# Reading a minibinder's interface with a transcriptional repressor

The target is a transcriptional repressor from a Marinimicrobia bacterium, possibly just one domain of it.

Target sequence: MAPIIYSKQREQILETVKSMDVHPSADDIYTHVRKELPQISLGTVYRNLNQLLDMGELSCIQDGKTVRYDWETGNHQHFKCEVCDVLQNVEVSDLEIIKLLSKNSRMVINDIDLAIKGTCVPCKKEKN

The binder is an 89-residue miniprotein.

Starting sequence: SAKEEAIDIMDKYLDDIVNNPGLEIDPNDKVFKGLAEIAEKMLGISPEEFFAELKEASEEGSISALDLFLNKMYGNLDESVDIFLEVIQ

A model of the two together, with the target as the first chain:
């Protein structure tokens, strides 16, 4: 594994992800980072995101054909609002979900990957 | 080096797509053909599908149509460059 060198650009990209209230795509990150670093190339953004994944500073979430990035790298599931498409963290931890699924079960559950979909609270209110 | 130059060329072409909305995508351009070969070999995307994605990205001025390709290409840069150079050279 090649050594990872400190990069001001990588630090800025990580800070950008942390500052966003959503799980941003690379496009979201690129657009936002360019406000601070107008000359940054697309390749630099993707290379730094991959380095941050390798370092464990980020994890990724597959959202259809889009990869989204999460700076909270603990194991947790996501809820997708079918109205606004925003991904939210599920408040219940993976461990708690696995414990619930394991009650009175003979199965050994090692991991989970859930598709949790619905209507978020703001979008439910707007329907009325 | 040839690899570094290839990366610079790929970076430039992809930046041009995003930074110049409505940019005409010439399917006979060797650089775009090299990128299409990466997409075909690494993702199984046909050249026709790939050029449609490039056109969509150009028209939108955004990378969203190319996200899967860009993740694969930049996530496996050594392999991608080798494929690209076979087309360019």
């Amino acid at each position: 594994m090649a050594p990872i060198i400190y990069s001001k650009q990588r630090e800025q990209i990580l800070e950008t992800v942390k500052s966003m209230d959503v799980h941003p795509s690379a496009d979201d990150i690129y657009t936002h980072v360019r406000k601070e670093l107008p000359q940054i190339s697309l390749g630099t953004v993707y290379r730094n995101l991959n380095q941050l994944l390798d370092m464990g500073e980020l994890s990724c979430i597959q959202d259809g054909k889009t990869v989204r990035y999460d700076w909270e790298t603990g194991n947790h599931q996501h809820f997708k609002c079918e109205v606004c498409d925003v991904l939210q963290n599920v408040e219940v931890s993976d461990l708690e979900i696995i414990k619930l699924l394991s009650k009175n079960s003979r199965m050994v559950i090692n991991d989970i990957d859930l598709a949790i979909k619905g209507t978020c609270v703001p979008c439910k209110k707007e329907k009325n | 080096s040839a690899k570094e130059e290839a990366i610079d060329i790929m970076d430039k072409y992809l930046d041009d797509i995003v930074n110049n909305p409505g940019l005409e995508i010439d399917p006979n351009d060797k650089v775009f053909k090299g990128l299409a070969e990466i997409a075909e070999k690494m993702l199984g995307i046909s050249p026709e599908e790939f050029f449609a994605e490039l056109k969509e990205a150009s028209e939108e001025g955004s990378i969203s149509a190319l996200d899967l390709f860009l993740n694969k290409m930049y996530g496996n840069l050594d392999e991608s460059v080798d494929i690209f150079l076979e087309v360019i050279q």

The target's site includes a helical surface bearing Y30, L42, G43, Y46 and R47, beside strands bearing Q62, V67 and Y69 and a loop bearing K65. The binder meets it with helix 1, helix 4 and the loop before helix 4.

Every structure and outcome here is a computed prediction, not a laboratory measurement. Each candidate is compared with the baseline, the best design so far. All edits are to the binder, and target residues are marked as such.

## 1. E53L

E53, in helix 3, has no steady contact with the target. What verdict would you give E53L for predicted binding?

Result: Neutral; predicted binding is flat, and the baseline stays. Leucine finds no partner either, which probably explains the indifference.

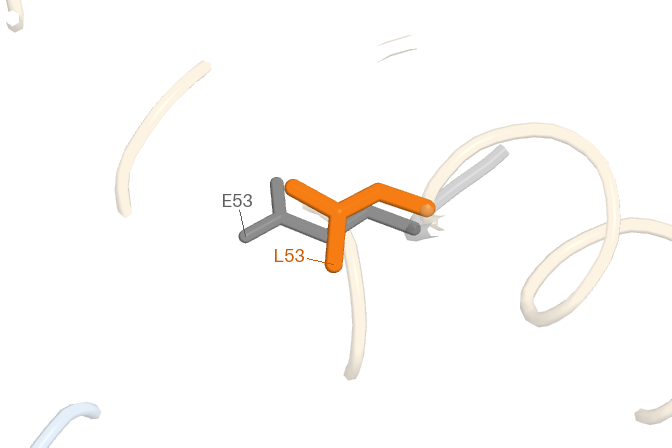
E53L, with the old side chain gray and the new one orange; target residues, blue in these close-ups, are too distant to appear. Each close-up shows one of several predicted models, with close polar atoms joined by dashes; the description keeps to bonds found in a majority of the models.

## 2. S62K+L70F

Loop residue S62 grazes target D27, and L70 in helix 4 rests against target Y46. With S62K+L70F, would modelled binding suffer?

Result: No, it would improve, and both edits enter the baseline. K62 still only grazes target D27, and F70 keeps target Y46. Elsewhere, L14 settles against target L42 and Y46, and N19 hydrogen-bonds to target Y30, while I63 leaves target A26. An aromatic ring may suit the tyrosine, but neither edit can be credited separately.

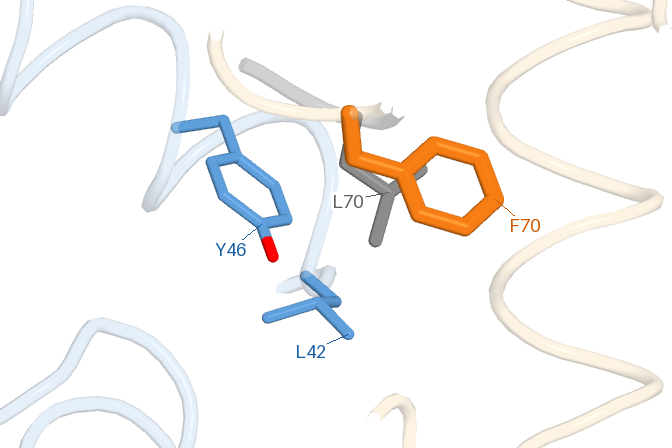
L70F beside target L42 and Y46.

## 3. Y74D

Y74, in helix 4, lies against target G43, Y46 and R47. Does Y74D tend to improve or spoil predicted binding?

Result: It spoils it badly, and the baseline stands. No reliable binding pose emerges. A short, charged aspartate presumably cannot replace the ring's broad surface, even with an arginine nearby.

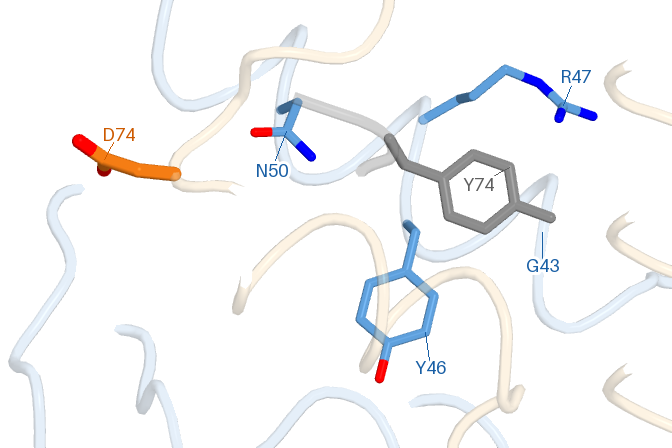
Y74D laid onto the earlier pose, with target G43, Y46, R47 and N50.

## 4. K62M+L68P

K62 brushes target D27. L68, in helix 4, touches target Q62 and K65 and shares a backbone hydrogen bond with the latter. Is K62M+L68P expected to increase affinity?

Result: No; a decrease is expected, so neither edit stays. M62 has no steady contact, and P68 retains only its packing against target K65. Proline lacks an amide hydrogen and strains helices, so it is a plausible, though unproven, cause.

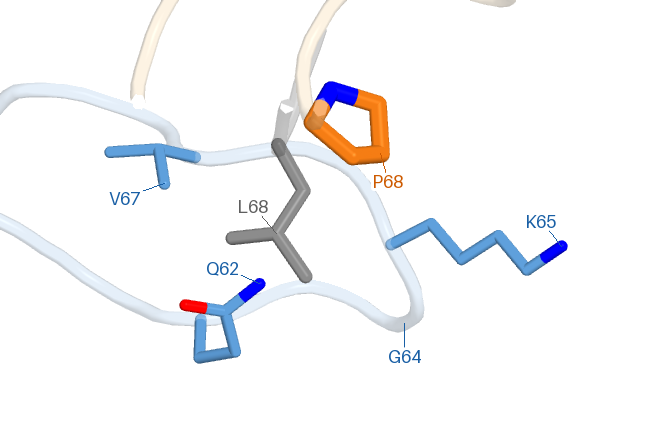
L68P near target Q62, K65 and V67.

## 5. L14F+A65P

L14, in helix 1, nestles against target L42 and Y46, while loop residue A65 skims target K65. How would you judge L14F+A65P for predicted binding?

Result: Unfavourable; predicted binding goes down, and the baseline holds. F14 scarcely reaches target L42, and P65 has no steady partner. Either edit could be responsible.

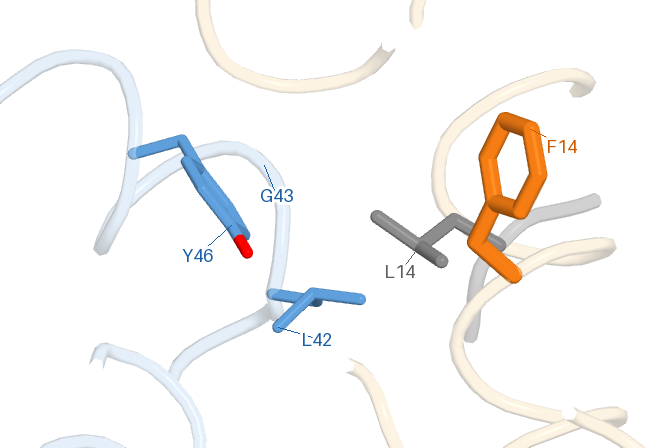
L14F with target L42, G43 and Y46.

## 6. L14F

Now L14, the contact with target L42 and Y46, changes alone. Would modelled binding suffer with L14F?

Result: Yes, it would, and leucine stays. F14 only brushes target L42, which gains F70 but loses V18. N19's bond to target Y30 also goes, as does a salt bridge the baseline makes between E53 and target K65. The larger ring seems to fit poorly among these neighbours.

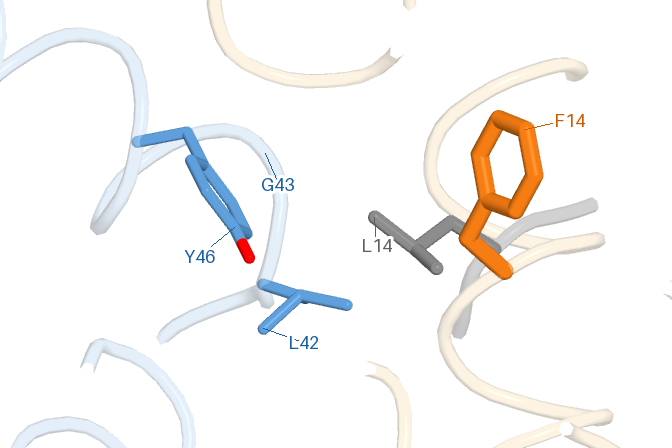
L14F alone, beside target L42, G43 and Y46.

## 7. I63A

Loop residue I63 leans on target D27. Is I63A likely to help or harm predicted binding?

Result: It harms it, and isoleucine stays. A63 touches target D27 and L42, and its backbone hydrogen-bonds to that aspartate. However, L14 loses target L42 and Y46, and L68 loses target Q62. Isoleucine's bulk may support the surrounding packing.

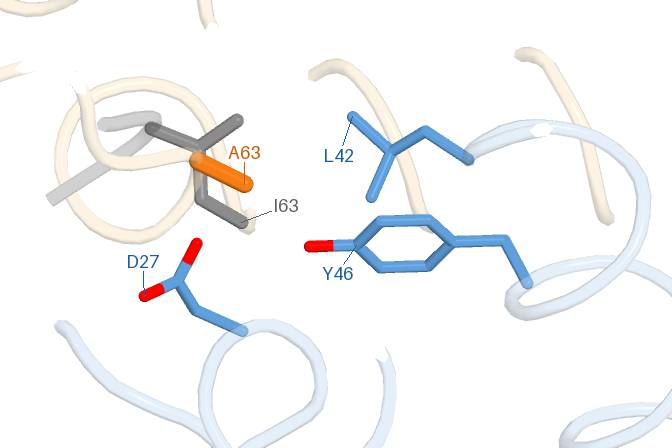
I63A near target D27, L42 and Y46.

## 8. D15S

D15, in helix 1, touches target S41 and hydrogen-bonds to the backbone of target L42. Is D15S expected to raise affinity?

Result: No; a large decrease is expected, and the baseline is unchanged. Serine keeps the hydrogen bond but loses target S41, while L14 and V18 come away from target L42. Aspartate's reach and charge may anchor helix 1 more firmly.

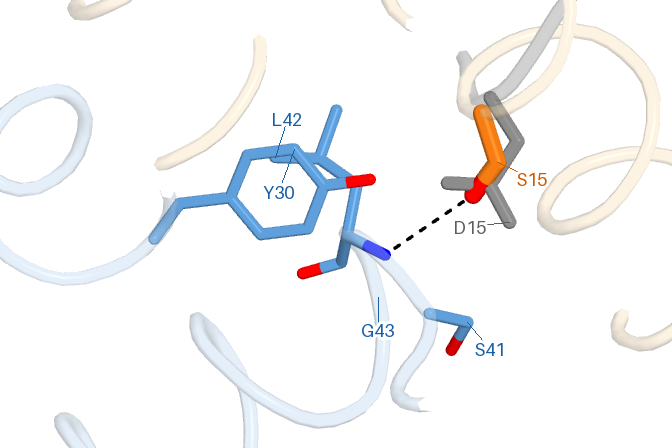
D15S with target Y30, S41, L42 and G43.

## 9. I63Y

We return to I63 and its contact with target D27. What is your verdict on I63Y for predicted binding?

Result: Strongly unfavourable, so the edit is dropped. Tyrosine hardly touches target D27, L14 loses its target contacts, and N19 loses its hydrogen bond to target R34. Taken with alanine, this suggests a position suited to a medium-sized aliphatic side chain.

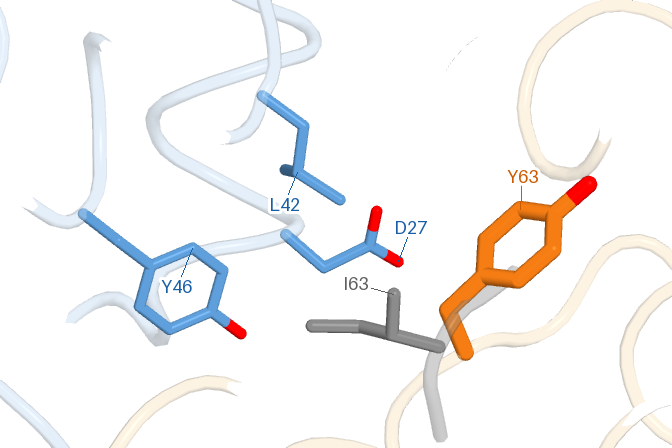
I63Y near target D27, L42 and Y46.

## 10. F70H+N71E

F70 and N71, in helix 4, both lie against target Y46, and N71 hydrogen-bonds to target Y69. With F70H+N71E, would modelled binding suffer?

Result: Yes, severely, and the baseline stands. The model cannot place the binder with confidence. Added polarity and charge may be costly on this largely hydrophobic patch, though the edits cannot be separated.

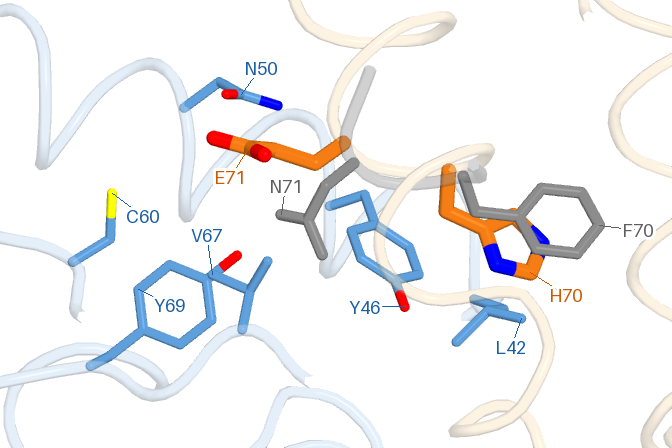
F70H+N71E with target L42, Y46, N50, V67 and Y69.

## 11. K62R+L68G

K62 grazes target D27, and L68 holds target Q62 and K65. Does K62R+L68G improve or spoil predicted binding?

Result: It spoils it, and both edits are discarded. R62 forms a salt bridge with target D27, but G68 has no steady contact, and both L14's packing and E53's salt bridge disappear. Losing leucine for a flexible glycine may outweigh the new charge pair.

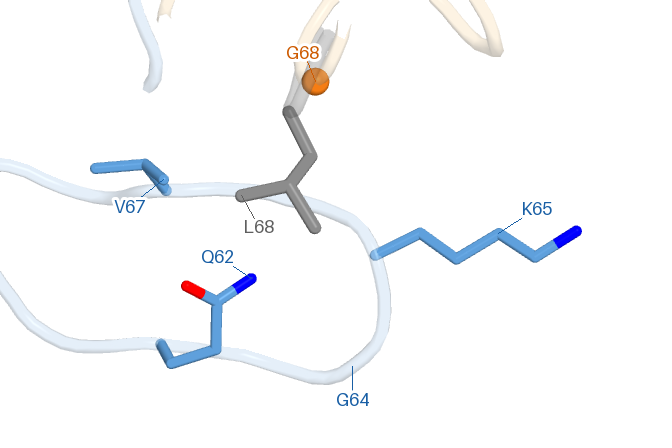
L68G near target Q62, K65 and V67.

## 12. N71F

N71 touches target Y46 and hydrogen-bonds to target Y69. Is N71F expected to increase affinity?

Result: Yes, an increase is expected, and N71F joins the baseline. The ring settles against target L53, V67 and Y69. Covering these hydrophobic side chains appears to be worth more than the surrendered hydrogen bond.

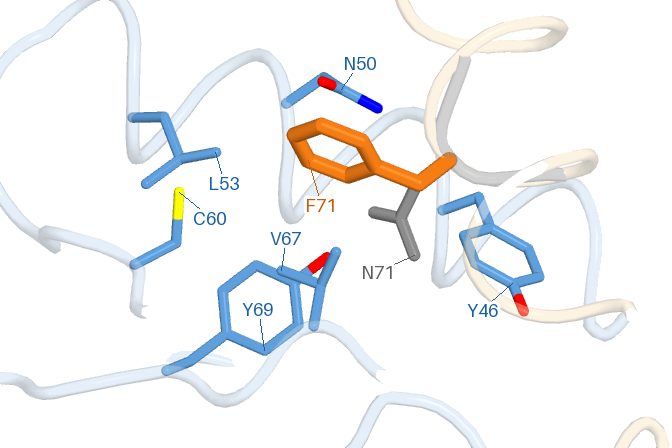
N71F among target Y46, L53, V67 and Y69.

## 13. L14F

In the new baseline, L14 still contacts target L42 and Y46. How would you rate L14F for predicted binding now?

Result: Unfavourable; predicted binding falls, and leucine remains. F14 again only skims target L42, F70 picks up that residue, and L68 loses target Q62. Phenylalanine at 71 evidently does not relieve the apparent misfit.

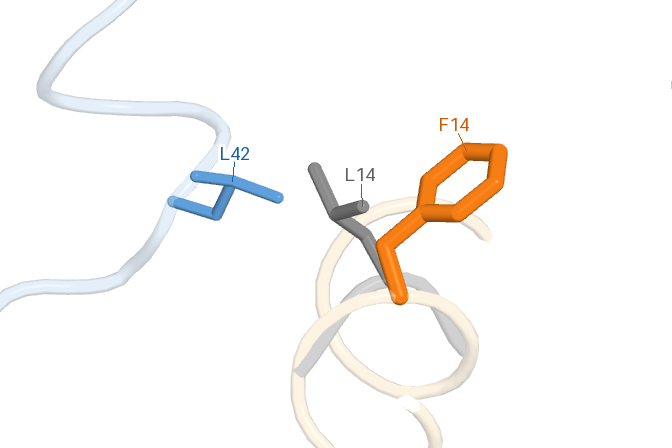
L14F beside target L42, with the old binder laid onto the new pose.

## 14. D67W

D67, in helix 4, hydrogen-bonds to target Y46 and the backbone of target V67, and touches target T66. Would modelled binding suffer with D67W?

Result: Yes, greatly, and aspartate stays. No dependable pose is found. Tryptophan cannot accept hydrogen bonds as a carboxylate does, and it is probably too bulky here.

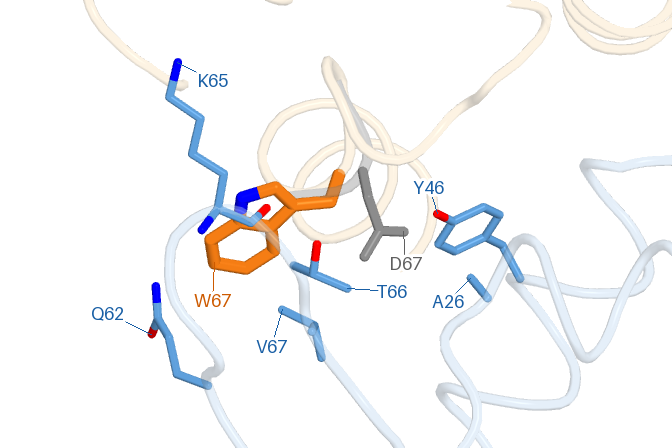
D67W with target Y46, K65, T66 and V67.

## 15. L14F+F70L

L14 touches target L42 and Y46, and F70 shares that tyrosine. Does L14F+F70L help or hurt predicted binding?

Result: It seems to do neither, so the baseline stays. F14 still barely meets target L42, while L70 keeps target Y46. Since L14F alone loses ground, the smaller residue at 70 appears to compensate. Perhaps two phenylalanines crowd each other, although the target contacts do not establish this.

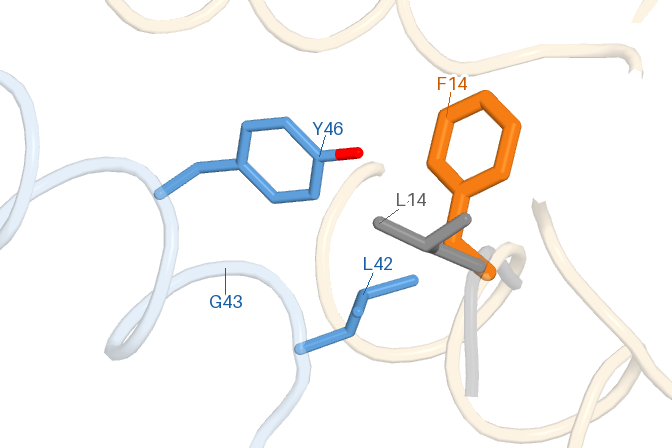
L14F from the paired edit, with target L42, G43 and Y46.

## 16. D11N+F70W

D11, in helix 1, forms a salt bridge with target R47, and F70 rests on target Y46. Is D11N+F70W expected to increase affinity?

Result: No; a steep decrease is expected, and neither edit is kept. Uncharged N11 loses the bridge and merely brushes target G43. W70 keeps target Y46, but L68's packing on target K65 goes. Lost charge, added bulk or both could be responsible.

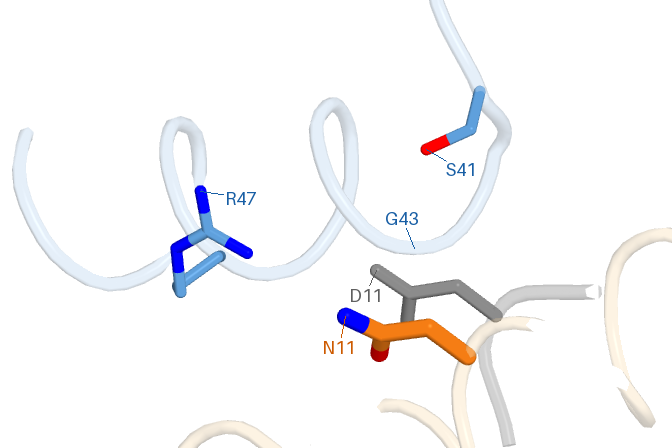
D11N near target S41, G43 and R47.

## 17. E53R+L68I

E53 pairs with target K65, while L68 contacts target Q62 and K65. What verdict would you give E53R+L68I for predicted binding?

Result: Very unfavourable, and the baseline holds. The pose shifts, neither new residue makes steady contact, and N19 loses target R34. Arginine may repel the target's lysine, and isoleucine's earlier branching may fit poorly; their shares are unknown.

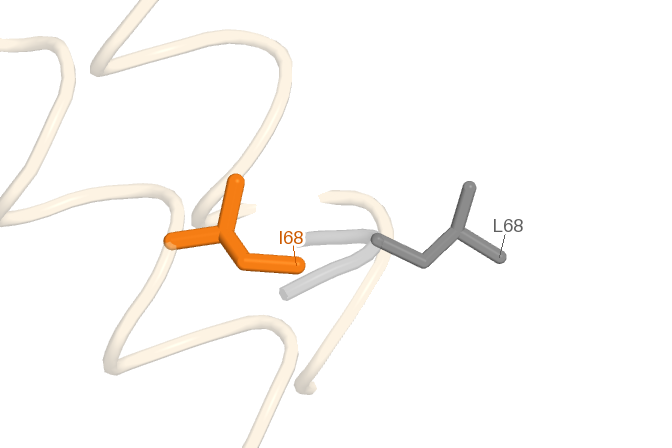
L68I, with the old binder laid onto the new pose and no target residue near enough to draw.

## 18. F71L

F71 sits against target L53, V67 and Y69. With F71L, would modelled binding suffer?

Result: No, it would hold steady, and the baseline keeps phenylalanine. Leucine touches target Y46, N50, L53 and V67, and its backbone hydrogen-bonds to target N50. L68 trades target Q62 and K65 for target V67. Hydrophobic character seems to matter more at 71 than aromaticity.

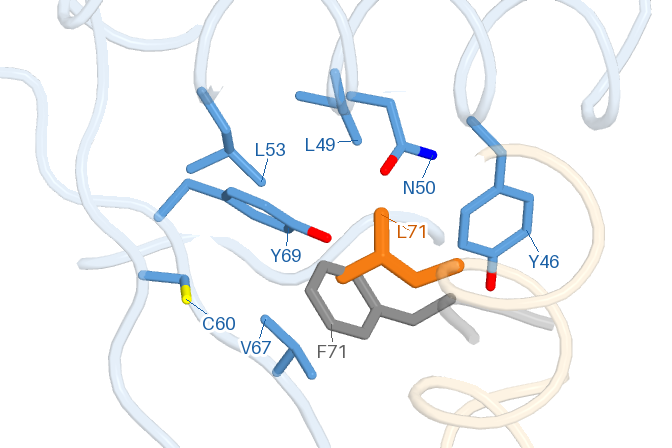
F71L among target Y46, N50, L53, V67 and Y69.

## What this target wants

The best design is candidate 12, carrying S62K+L70F+N71F. It is predicted to bind far better than the start, with a confidently modelled interface.

Final sequence: SAKEEAIDIMDKYLDDIVNNPGLEIDPNDKVFKGLAEIAEKMLGISPEEFFAELKEASEEGKISALDLFFFKMYGNLDESVDIFLEVIQ

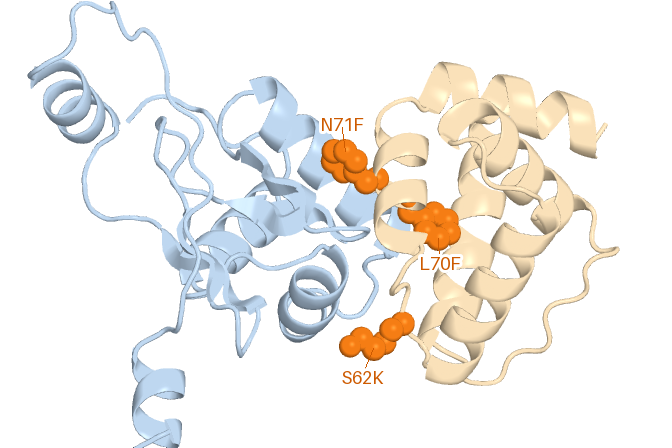
The final complex, with the target pale blue, the binder pale orange and the changed side chains as orange spheres.

The predictions favor hydrophobic cover around target L42 and Y46, supplied by binder L14, V18, a medium-sized I63, F70 and an aromatic Y74. Binder position 71 does best with phenylalanine or leucine against target L53 and V67.

They also favor keeping binder D15 and D67, whose carboxylates reach the target's backbone. Binder D11 pairs with target R47, E53 with target K65, and N19 with target Y30 and R34, while L68 rests on target Q62 and K65. The individual worth of these latter contacts is less certain.

The predictions argue against aspartate at binder position 74, serine at 15, tryptophan at 67, alanine or tyrosine at 63, and phenylalanine at both 14 and 70. Paired edits also counsel caution about polar or charged replacements at 70 and 71 and about replacing L68, even when a new salt bridge comes with the change.